# Mutating an antibody Fv against subtilisin inhibitor

The target is subtilisin inhibitor from Streptomyces albogriseolus: DAPSALYAPSALVLTVGKGVSATTAAPERAVTLTCAPGPSGTHPAAGSACADLAAVGGDLNALTRGEDVMCPMVYDPVLLTVDGVWQGKRVSYERVFSNECEMNAHGSSVFAF

The starting Fv, with heavy (HC) and light (LC) chains each numbered sequentially: VH: QVQLQQWGAGLLKPSETLSLTCAVYGGSFLFYFWSWIRQPPGKGLEWIGEIFNHEITFYNPSLKSRVTMSVDTSKNQFSLKVSSVTAADTAVYFCAREGFLSYSMDVWGKGTTVTVSS VL: QSVLTQPPSASGTPGQRVSISCSGSSSEDTRDYVWWYQQLPGTAPKLLIFNNNKRPSGVPDRFSGSKSGTSASLAISGLRSEDEADYYCAAYDQKKNYFVFGTGTKVTVL

Modelled complex:
């Protein structure tokens, strides 16, 4: 309806899968995250994920690793992708983490799904 | 199977506004980007822009000042307007579906020929 | 803005291999992919290759793509008369959020 035209929608799909390249890795799981008019989607922590994204202005590269998080030194690489729009900007992001613990430690609640 | 049907005025005078519409049949309208591409006679393809939902748009920087796109979700239609046309806007105009994750224009309309008279 | 340069034409006889280059794509990001579109005479373009080297369902395996650095290539093996068409590469400018099509290559089967 007309009210939906008055806000800047955000609609993201986040995926994770084993591997180091989107051309060879297949996603094992995916979630949706919507932040406008409010947090929703299948992301397990949509509220805090939207808040964390807002704190960095939607710049996924500005999400940083938690200082006190300890992860095993195991190489079991995961590929994280984020695609869609956030507040009127097209998002296209991927990053390889050495293991899933490192992915979850990075980006607070955004990458924890 | 998804199909795109497009229509609009094919003959314009300089300074008029080009207006084209594309309807989506046989598939979801949501969670796709909807694109317009043009091809001047005997020349290559030029991407004009895309729209997601009813208001999120991305335009070719060379055309941005003259282009607007809109969506009518109740009719599963999206539209292109190009203002202040000149002979350089003479082309075949295509609508296309772009995959949300793949960035691929995987379904295309058949094209609409637009001629701007001199 | 970016320019993707292709040879204006390429030709071969039936059964031969024809390659089409596409120069000028970005290689700064792992998501700097190239797409290929086929346009048969008088028709709309059709997606032929996505993500550098992947074929959609229904595209014969004699079509293949590759990318190395800023240069991409489409190869047509076992050339057939129905392959006579225009071929366009495309890339996505992630910084400015727009697509660029290549200059186009007309393939002629002799």
């Amino acid at each position: 309806d007309a009210p939906s035209a008055l806000y800047a929608p955000s609609a993201l799909v986040l995926t994770v899968g084993k591997g180091v390249s989107a051309t060879t890795a297949a996603p094992e799981r995916a979630v949706t995250l919507t932040c406008a008019p409010g947090p929703s989607g299948t992301h397990p922590a949509a509220g805090s994920a939207c808040a964390d994204l807002a704190a960095v202005g939607g710049d996924l590269n500005a999400l940083t690793r938690g200082e006190d998080v300890m992860c095993p030194m195991v190489y079991d690489p995961v590929l994280l992708t984020v695609d869609g729009v956030w507040q009127g900007k097209r998002v296209s992001y991927e990053r390889v983490f050495s293991n899933e613990c490192e992915m979850n430690a990075h980006g607070s609640s955004v990458f924890a799904f | 199977q998804v199909q795109l049907q497009q229509w609009g005025a094919g003959l314009l005078k300089p300074s008029e506004t080009l207006s084209l519409t594309c309807a989506v049949y046989g598939g979801s309208f949501l969670f796709y980007f909807w694109s317009w591409i043009r091809q001047p006679p005997g020349k290559g393809l030029e991407w004009i822009g895309e729209i997601f939902n009813h208001e999120i748009t991305f335009y070719n920087p060379s055309l941005k000042s003259r282009v607007t796109m809109s969506v009518d979700t109740s009719k599963n239609q999206f539209s292109l307007k190009v203002s202040s046309v000149t002979a350089a806007d003479t082309a075949v105009y295509f609508c296309a579906r772009e995959g949300f994750l793949s960035y691929s224009m995987d379904v295309w309309g058949k094209g609409t020929t637009v001629t701007v008279s001199s | 803005q970016s320019v993707l340069t292709q040879p204006p034409s390429a030709s071969g006889t039936p059964g031969q291999r024809v390659s089409i280059s596409c120069s000028g794509s970005s290689s700064e990001d792992t998501r700097d992919y190239v797409w290929w579109y086929q346009q048969l005479p008088g028709t709309a373009p059709k997606l032929l290759i996505f993500n550098n080297n992947k074929r959609p369902s229904g595209v014969p395996d004699r079509f293949s793509g590759s990318k190395s650095g800023t240069s991409a290539s489409l190869a047509i093996s076992g050339l057939r008369s129905e392959d006579e068409a225009d071929y366009y590469c495309a890339a996505y400018d992630q910084k400015k959020n727009y697509f660029v099509f290549g200059t186009g290559t007309k393939v002629t089967v002799l």

All structures here, and all verdicts on whether a mutation strengthens, weakens or preserves binding, are computed rather than measured.

1. The predicted binding call for HC F33Q is a large loss against the starting design, our first template. HC Phe33 rests against target Val85 and Arg90, and with glutamine the Fv has no reliable placement. A flexible amide is probably a poor substitute for that flat, nonpolar face.

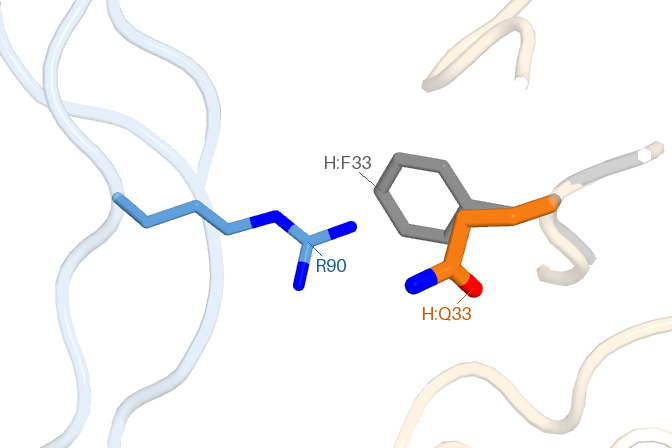
HC F33Q near target Arg90, with the old binder overlaid on the new pose (old side chain gray, new orange, target blue). These views use one predicted model apiece and draw its polar contacts as dashes; the text follows the consensus of the predictions, so the two can differ.

2. For HC Y103R with LC N97D, predicted affinity is compromised. HC Tyr103 hydrogen-bonds to target Asp83, Ser92 and the Val91 backbone, and both it and LC Asn97 touch target Arg90. The mutant cannot be docked with confidence, and the effects of the new charges cannot be separated.

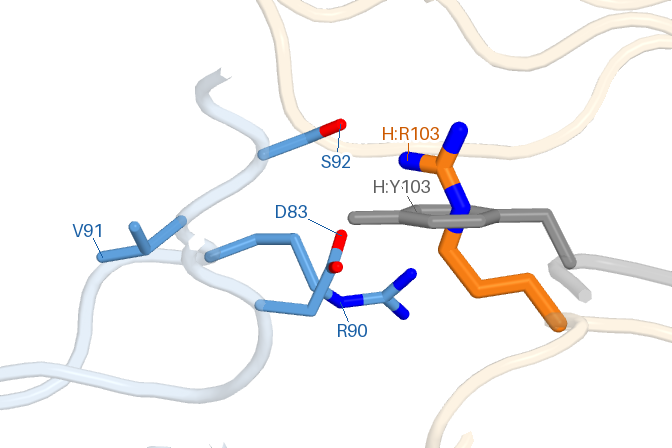
HC Y103R with target Asp83, Arg90, Val91 and Ser92.

3. The HC F100W mutant is expected to bind far less avidly than the template. HC Phe100 lies over target Val13, Asp83 and Gly84, whereas tryptophan yields no dependable pose. The larger indole may simply not fit there.

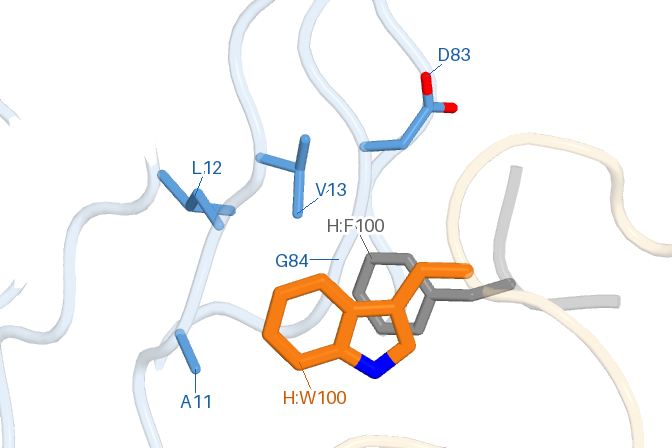
HC F100W with target Ala11, Leu12, Val13, Asp83 and Gly84.

4. Against the template, HC F33W roughly ties on computed affinity. Tryptophan keeps the contacts with target Val85 and Arg90 and adds Gly84, although the Fv sits differently. Set beside glutamine, this suggests that an aromatic face is what matters. The template keeps phenylalanine.

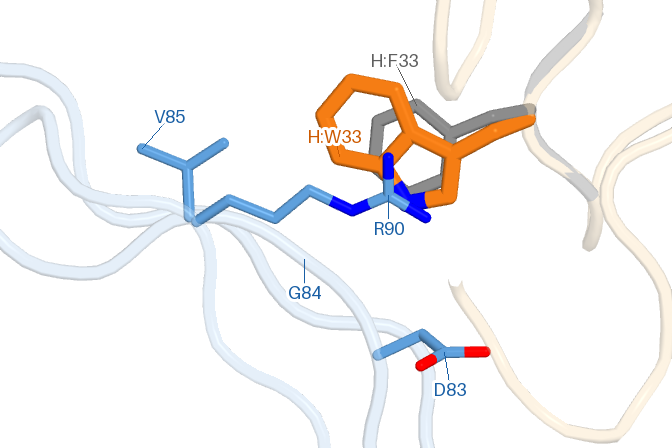
HC F33W with target Asp83, Gly84, Val85 and Arg90, the old binder overlaid on the new pose.

5. The LC R31Y change is predicted to hurt binding badly. LC Arg31 forms salt bridges with target Asp83 and Glu94 and hydrogen-bonds to Ser92 and the Tyr93 backbone. Tyrosine has no charge to offer those acids, which may be why no convincing complex emerges.

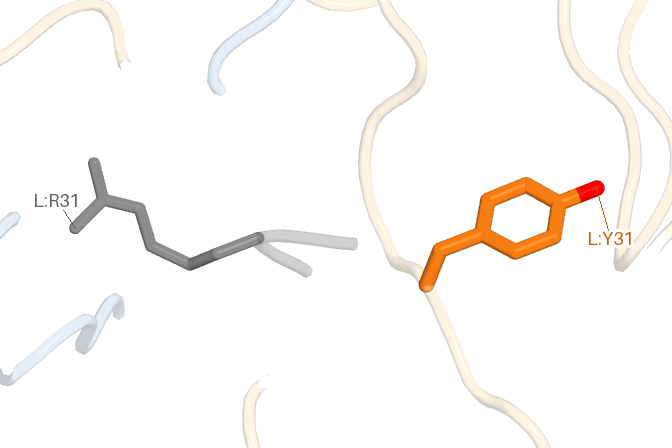
LC R31Y, with the old binder overlaid on the new pose.

6. For HC L101V with HC Y103R, the computed call is a gain. HC Val101 keeps target Val13 and trades Asp83 for Thr15. HC Arg103 gives up the tyrosine's hydrogen bonds and lies against target Arg90, a like-charge pairing that hardly explains the gain. New packing of HC Phe31 on target Ala11, Val13 and Thr32 may contribute. Both mutations enter the template.

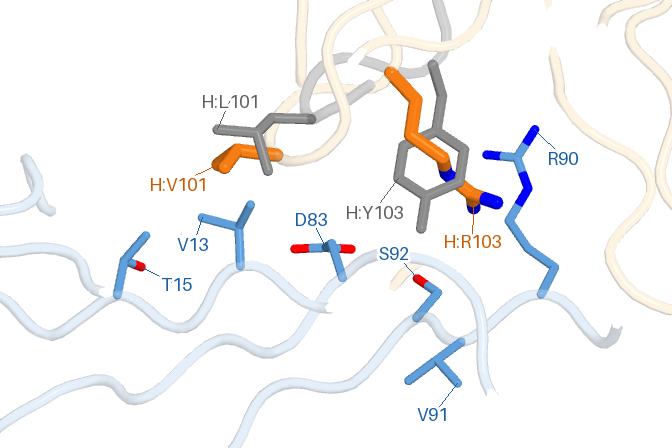
HC L101V and Y103R with target Val13, Thr15, Asp83, Arg90, Val91 and Ser92.

7. With HC I56V, modelled affinity is improved. Valine covers target Pro9, Val85 and Gly88 just as isoleucine does, so the local contacts give no clear reason. Across the interface, LC Thr30 gains a hydrogen bond to target Glu94, perhaps because the shorter side chain lets the Fv settle. HC Val56 is carried forward.

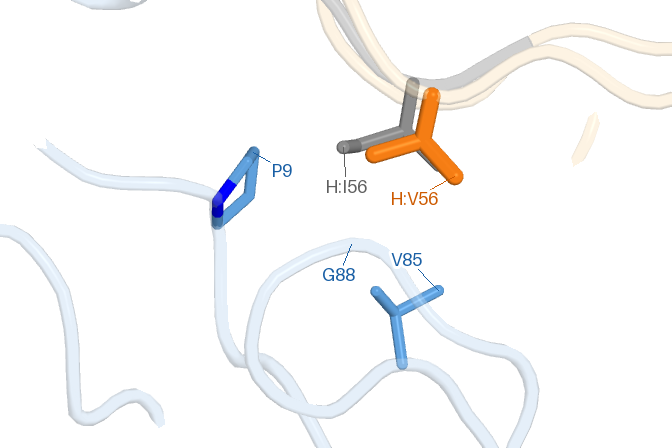
HC I56V with target Pro9, Val85 and Gly88.

8. The LC Q94H mutant is expected to bind much as the template does. Either side chain only grazes target Ser92, and contacts gained elsewhere appear to offset those lost. The position looks peripheral, and glutamine stays.

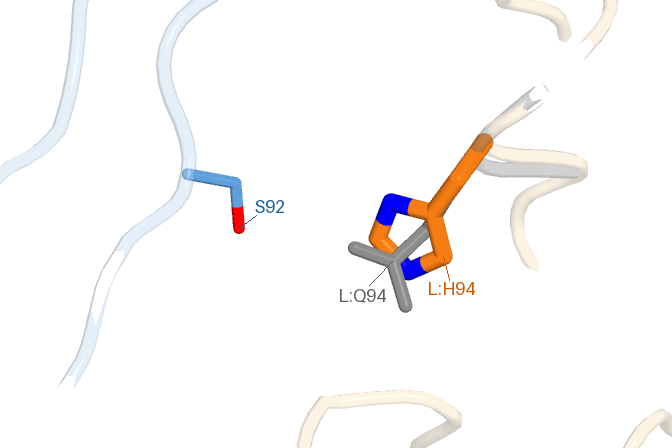
LC Q94H with target Ser92.

9. Against the template, LC R31G with LC Y33S loses heavily on predicted affinity. Neither small residue holds a steady contact. The LC Arg31 salt bridges disappear, as do LC Tyr33's packing on target Thr23 and hydrogen bond to Glu94. HC Glu50 also loses its salt bridge to target Arg90. Given mutant 5, removing the arginine is a likely cause, though it is not isolated here.

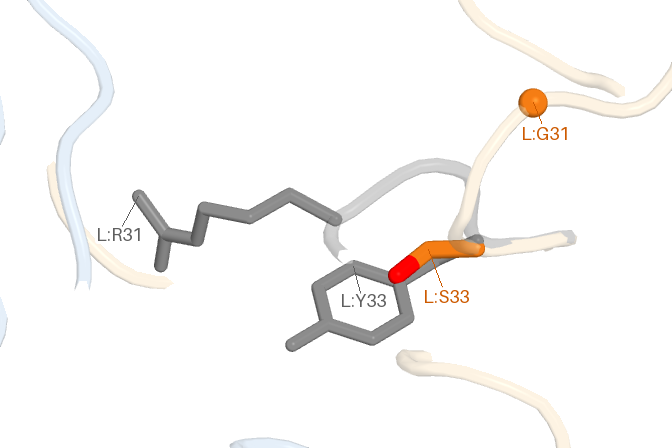
LC R31G and Y33S, with the old binder overlaid on the new pose.

10. The HC F100V change is about neutral for modelled binding. In this template, HC Phe100 touches target Ala11, Val13 and Gly84, while valine touches Val13 and Asp83. A smaller hydrophobic group apparently suffices, consistent with tryptophan being too bulky. The template is unchanged.

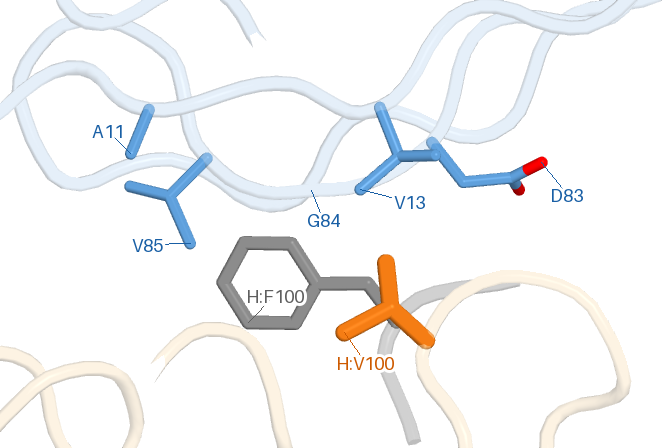
HC F100V with target Ala11, Val13, Asp83, Gly84 and Val85.

11. The predicted call for HC E50A with HC V101L is a large loss. Alanine removes the HC Glu50 salt bridge to target Arg90, and leucine replaces the valine lying on target Val13 and Thr15. No trustworthy pose results. The missing charge is the natural suspect, but this pair alone cannot establish that.

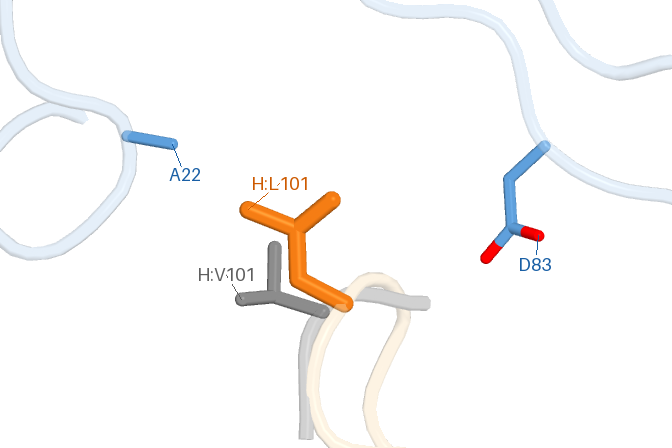
HC V101L with target Ala22 and Asp83, the old binder overlaid on the new pose.

12. For HC H54I with HC F100I, computed affinity is essentially unaltered. HC Ile54 reaches target Leu6, whereas histidine has no stable partner. HC Ile100 keeps target Val13 and Gly84 and exchanges Ala11 for Asp83. The ring at HC 100 again seems dispensable, though the mutations could offset each other. Neither is kept.

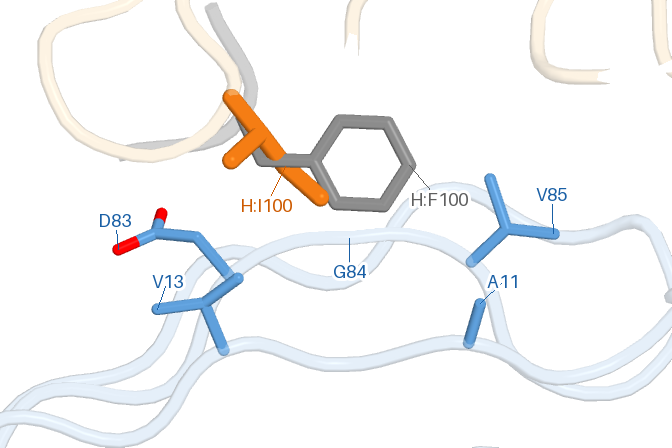
HC F100I with target Ala11, Val13, Asp83, Gly84 and Val85.

13. The LC K54Q mutant is predicted to bind more avidly than the template. Lysine hydrogen-bonds to the backbone of target Ala22 and Ala25. Glutamine bonds to the Thr23 backbone instead and still packs against that residue, as LC Asn53 now does too. A neutral amide plausibly suits this loop, where lysine has no salt bridge to repay the cost of desolvating its charge. LC Gln54 joins the template.

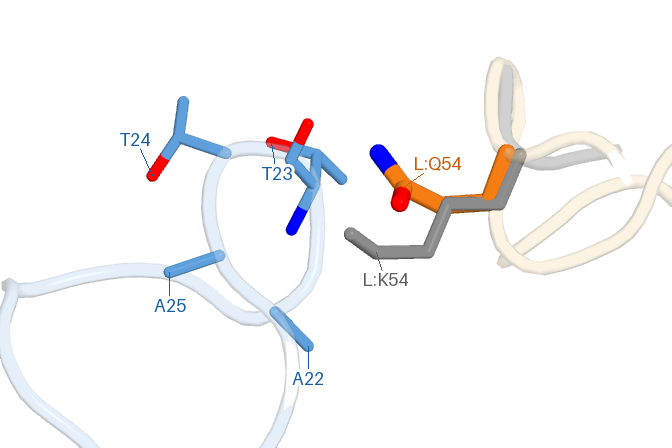
LC K54Q with target Ala22, Thr23, Thr24 and Ala25.

14. Against the template, HC V101K with LC N53E loses by a wide margin on predicted affinity. HC Lys101 keeps target Thr15 but leaves Val13 for Pro27. LC Glu53 still hydrogen-bonds to target Thr23, though no longer to its backbone. The salt bridge from HC Glu50 to target Arg90 also breaks. A charge beside nonpolar Val13 may be costly, but either mutation could be responsible.

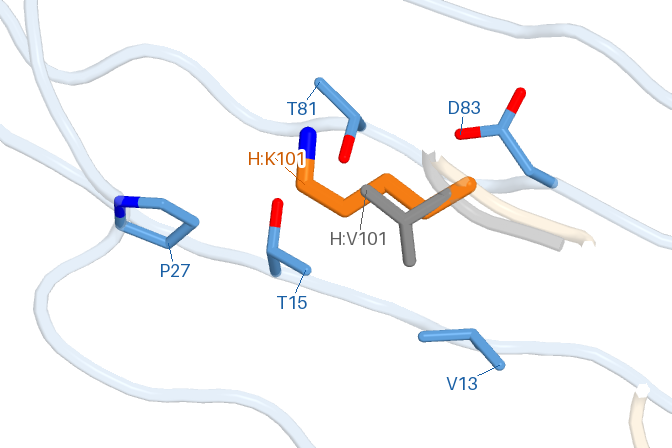
HC V101K with target Val13, Thr15, Pro27, Thr81 and Asp83.

15. Together, HC N53Y and HC E55Y are predicted to hurt binding. Both original residues lean on target Pro9, whereas HC Tyr53 finds no lasting contact and HC Tyr55 moves to target Pro3. HC Arg103 also comes away from target Arg90. The paired rings may be too large to sit around Pro9.

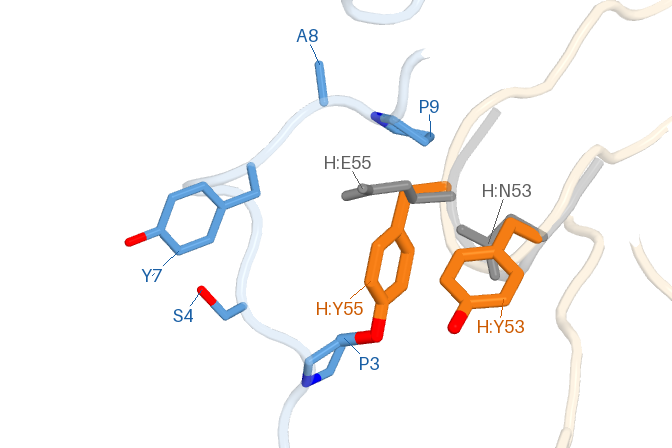
HC N53Y and E55Y with target Pro3, Ser4, Tyr7, Ala8 and Pro9.

16. The computed call for HC V101L alone is a slight loss. Leucine keeps target Thr15 but loses Val13, and HC Glu98 loses its salt bridge to target Arg90. Compact valine seems to fit this strand a little better. So mild a penalty points to HC E50A as the main liability in mutant 11, although the templates differ.

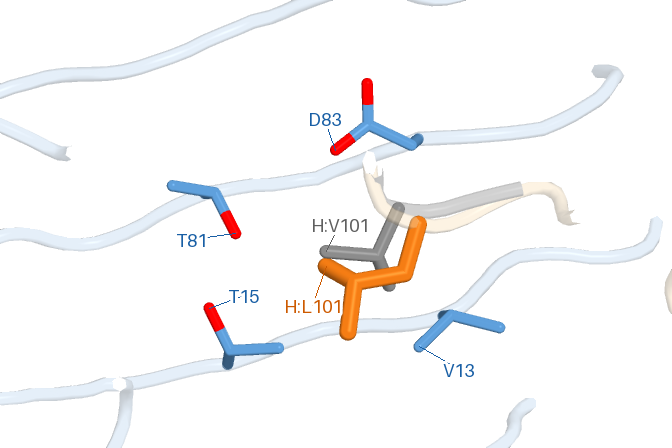
HC V101L with target Val13, Thr15, Thr81 and Asp83.

17. With HC F33M, predicted affinity is severely compromised. The ring that covers target Val85 and Arg90 is gone, and the pose becomes uncertain. Since methionine fares like glutamine while tryptophan is tolerated, hydrophobicity alone seems insufficient without a flat aromatic surface.

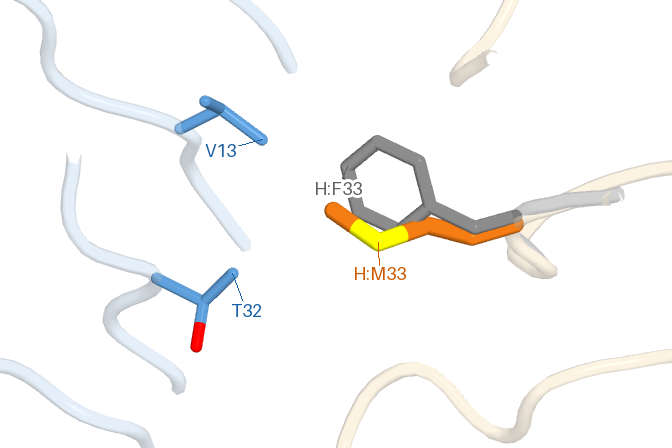
HC F33M with target Val13 and Thr32, the old binder overlaid on the new pose.

18. The mutant combining HC F31D and LC Y33V is expected to bind far less avidly than the template. HC Phe31 covers target Ala11, Leu12, Val13 and Thr32, a largely nonpolar patch unlikely to welcome aspartate. Valine cannot reproduce LC Tyr33's hydrogen bond to target Glu94. No reliable pose emerges, and the loss cannot be assigned to either mutation alone.

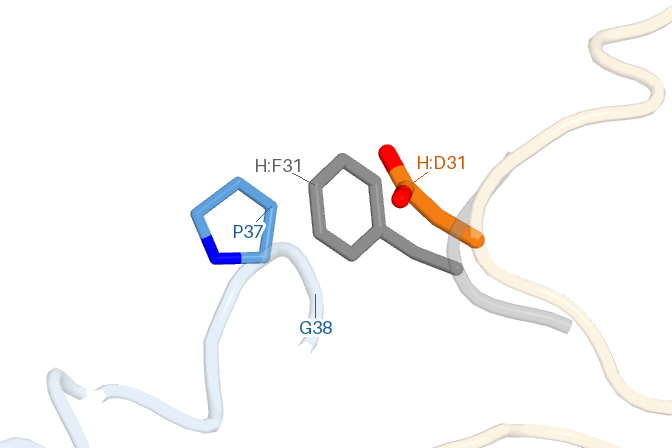
HC F31D with target Pro37 and Gly38, the old binder overlaid on the new pose.

The best design is mutant 13, carrying HC I56V, L101V and Y103R with LC K54Q. It is predicted to bind far better than the start, and its interface is modelled with moderate confidence.

Its sequence is: VH: QVQLQQWGAGLLKPSETLSLTCAVYGGSFLFYFWSWIRQPPGKGLEWIGEIFNHEVTFYNPSLKSRVTMSVDTSKNQFSLKVSSVTAADTAVYFCAREGFVSRSMDVWGKGTTVTVSS VL: QSVLTQPPSASGTPGQRVSISCSGSSSEDTRDYVWWYQQLPGTAPKLLIFNNNQRPSGVPDRFSGSKSGTSASLAISGLRSEDEADYYCAAYDQKKNYFVFGTGTKVTVL

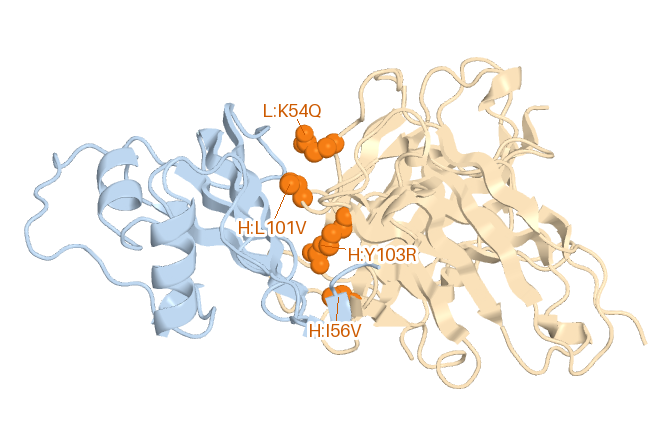
The final complex, with the target pale blue, the binder pale orange and side chains that differ from the start as orange spheres.

The predictions favor a binder that complements the charges on the target's strands: HC Glu50 and Glu98 against target Arg90, and LC Arg31 against target Asp83 and Glu94. Beside these, they favor an aromatic ring at HC 33 over target Val85 and Arg90, and probably a nonpolar group at HC 31. Valine is preferred at HC 56 and, slightly, at HC 101, while HC 100 accepts phenylalanine or a smaller branched hydrophobic residue. At the target's Thr23 loop, glutamine is favored over lysine at LC 54. The separate contributions of HC Arg103 and LC Tyr33 remain unresolved.

The models argue against a nonaromatic residue at HC 33, tryptophan at HC 100 and replacing LC Arg31. Less directly, the paired mutants warn against removing HC Glu50, putting charges next to target Val13 and crowding target Pro9 with large rings.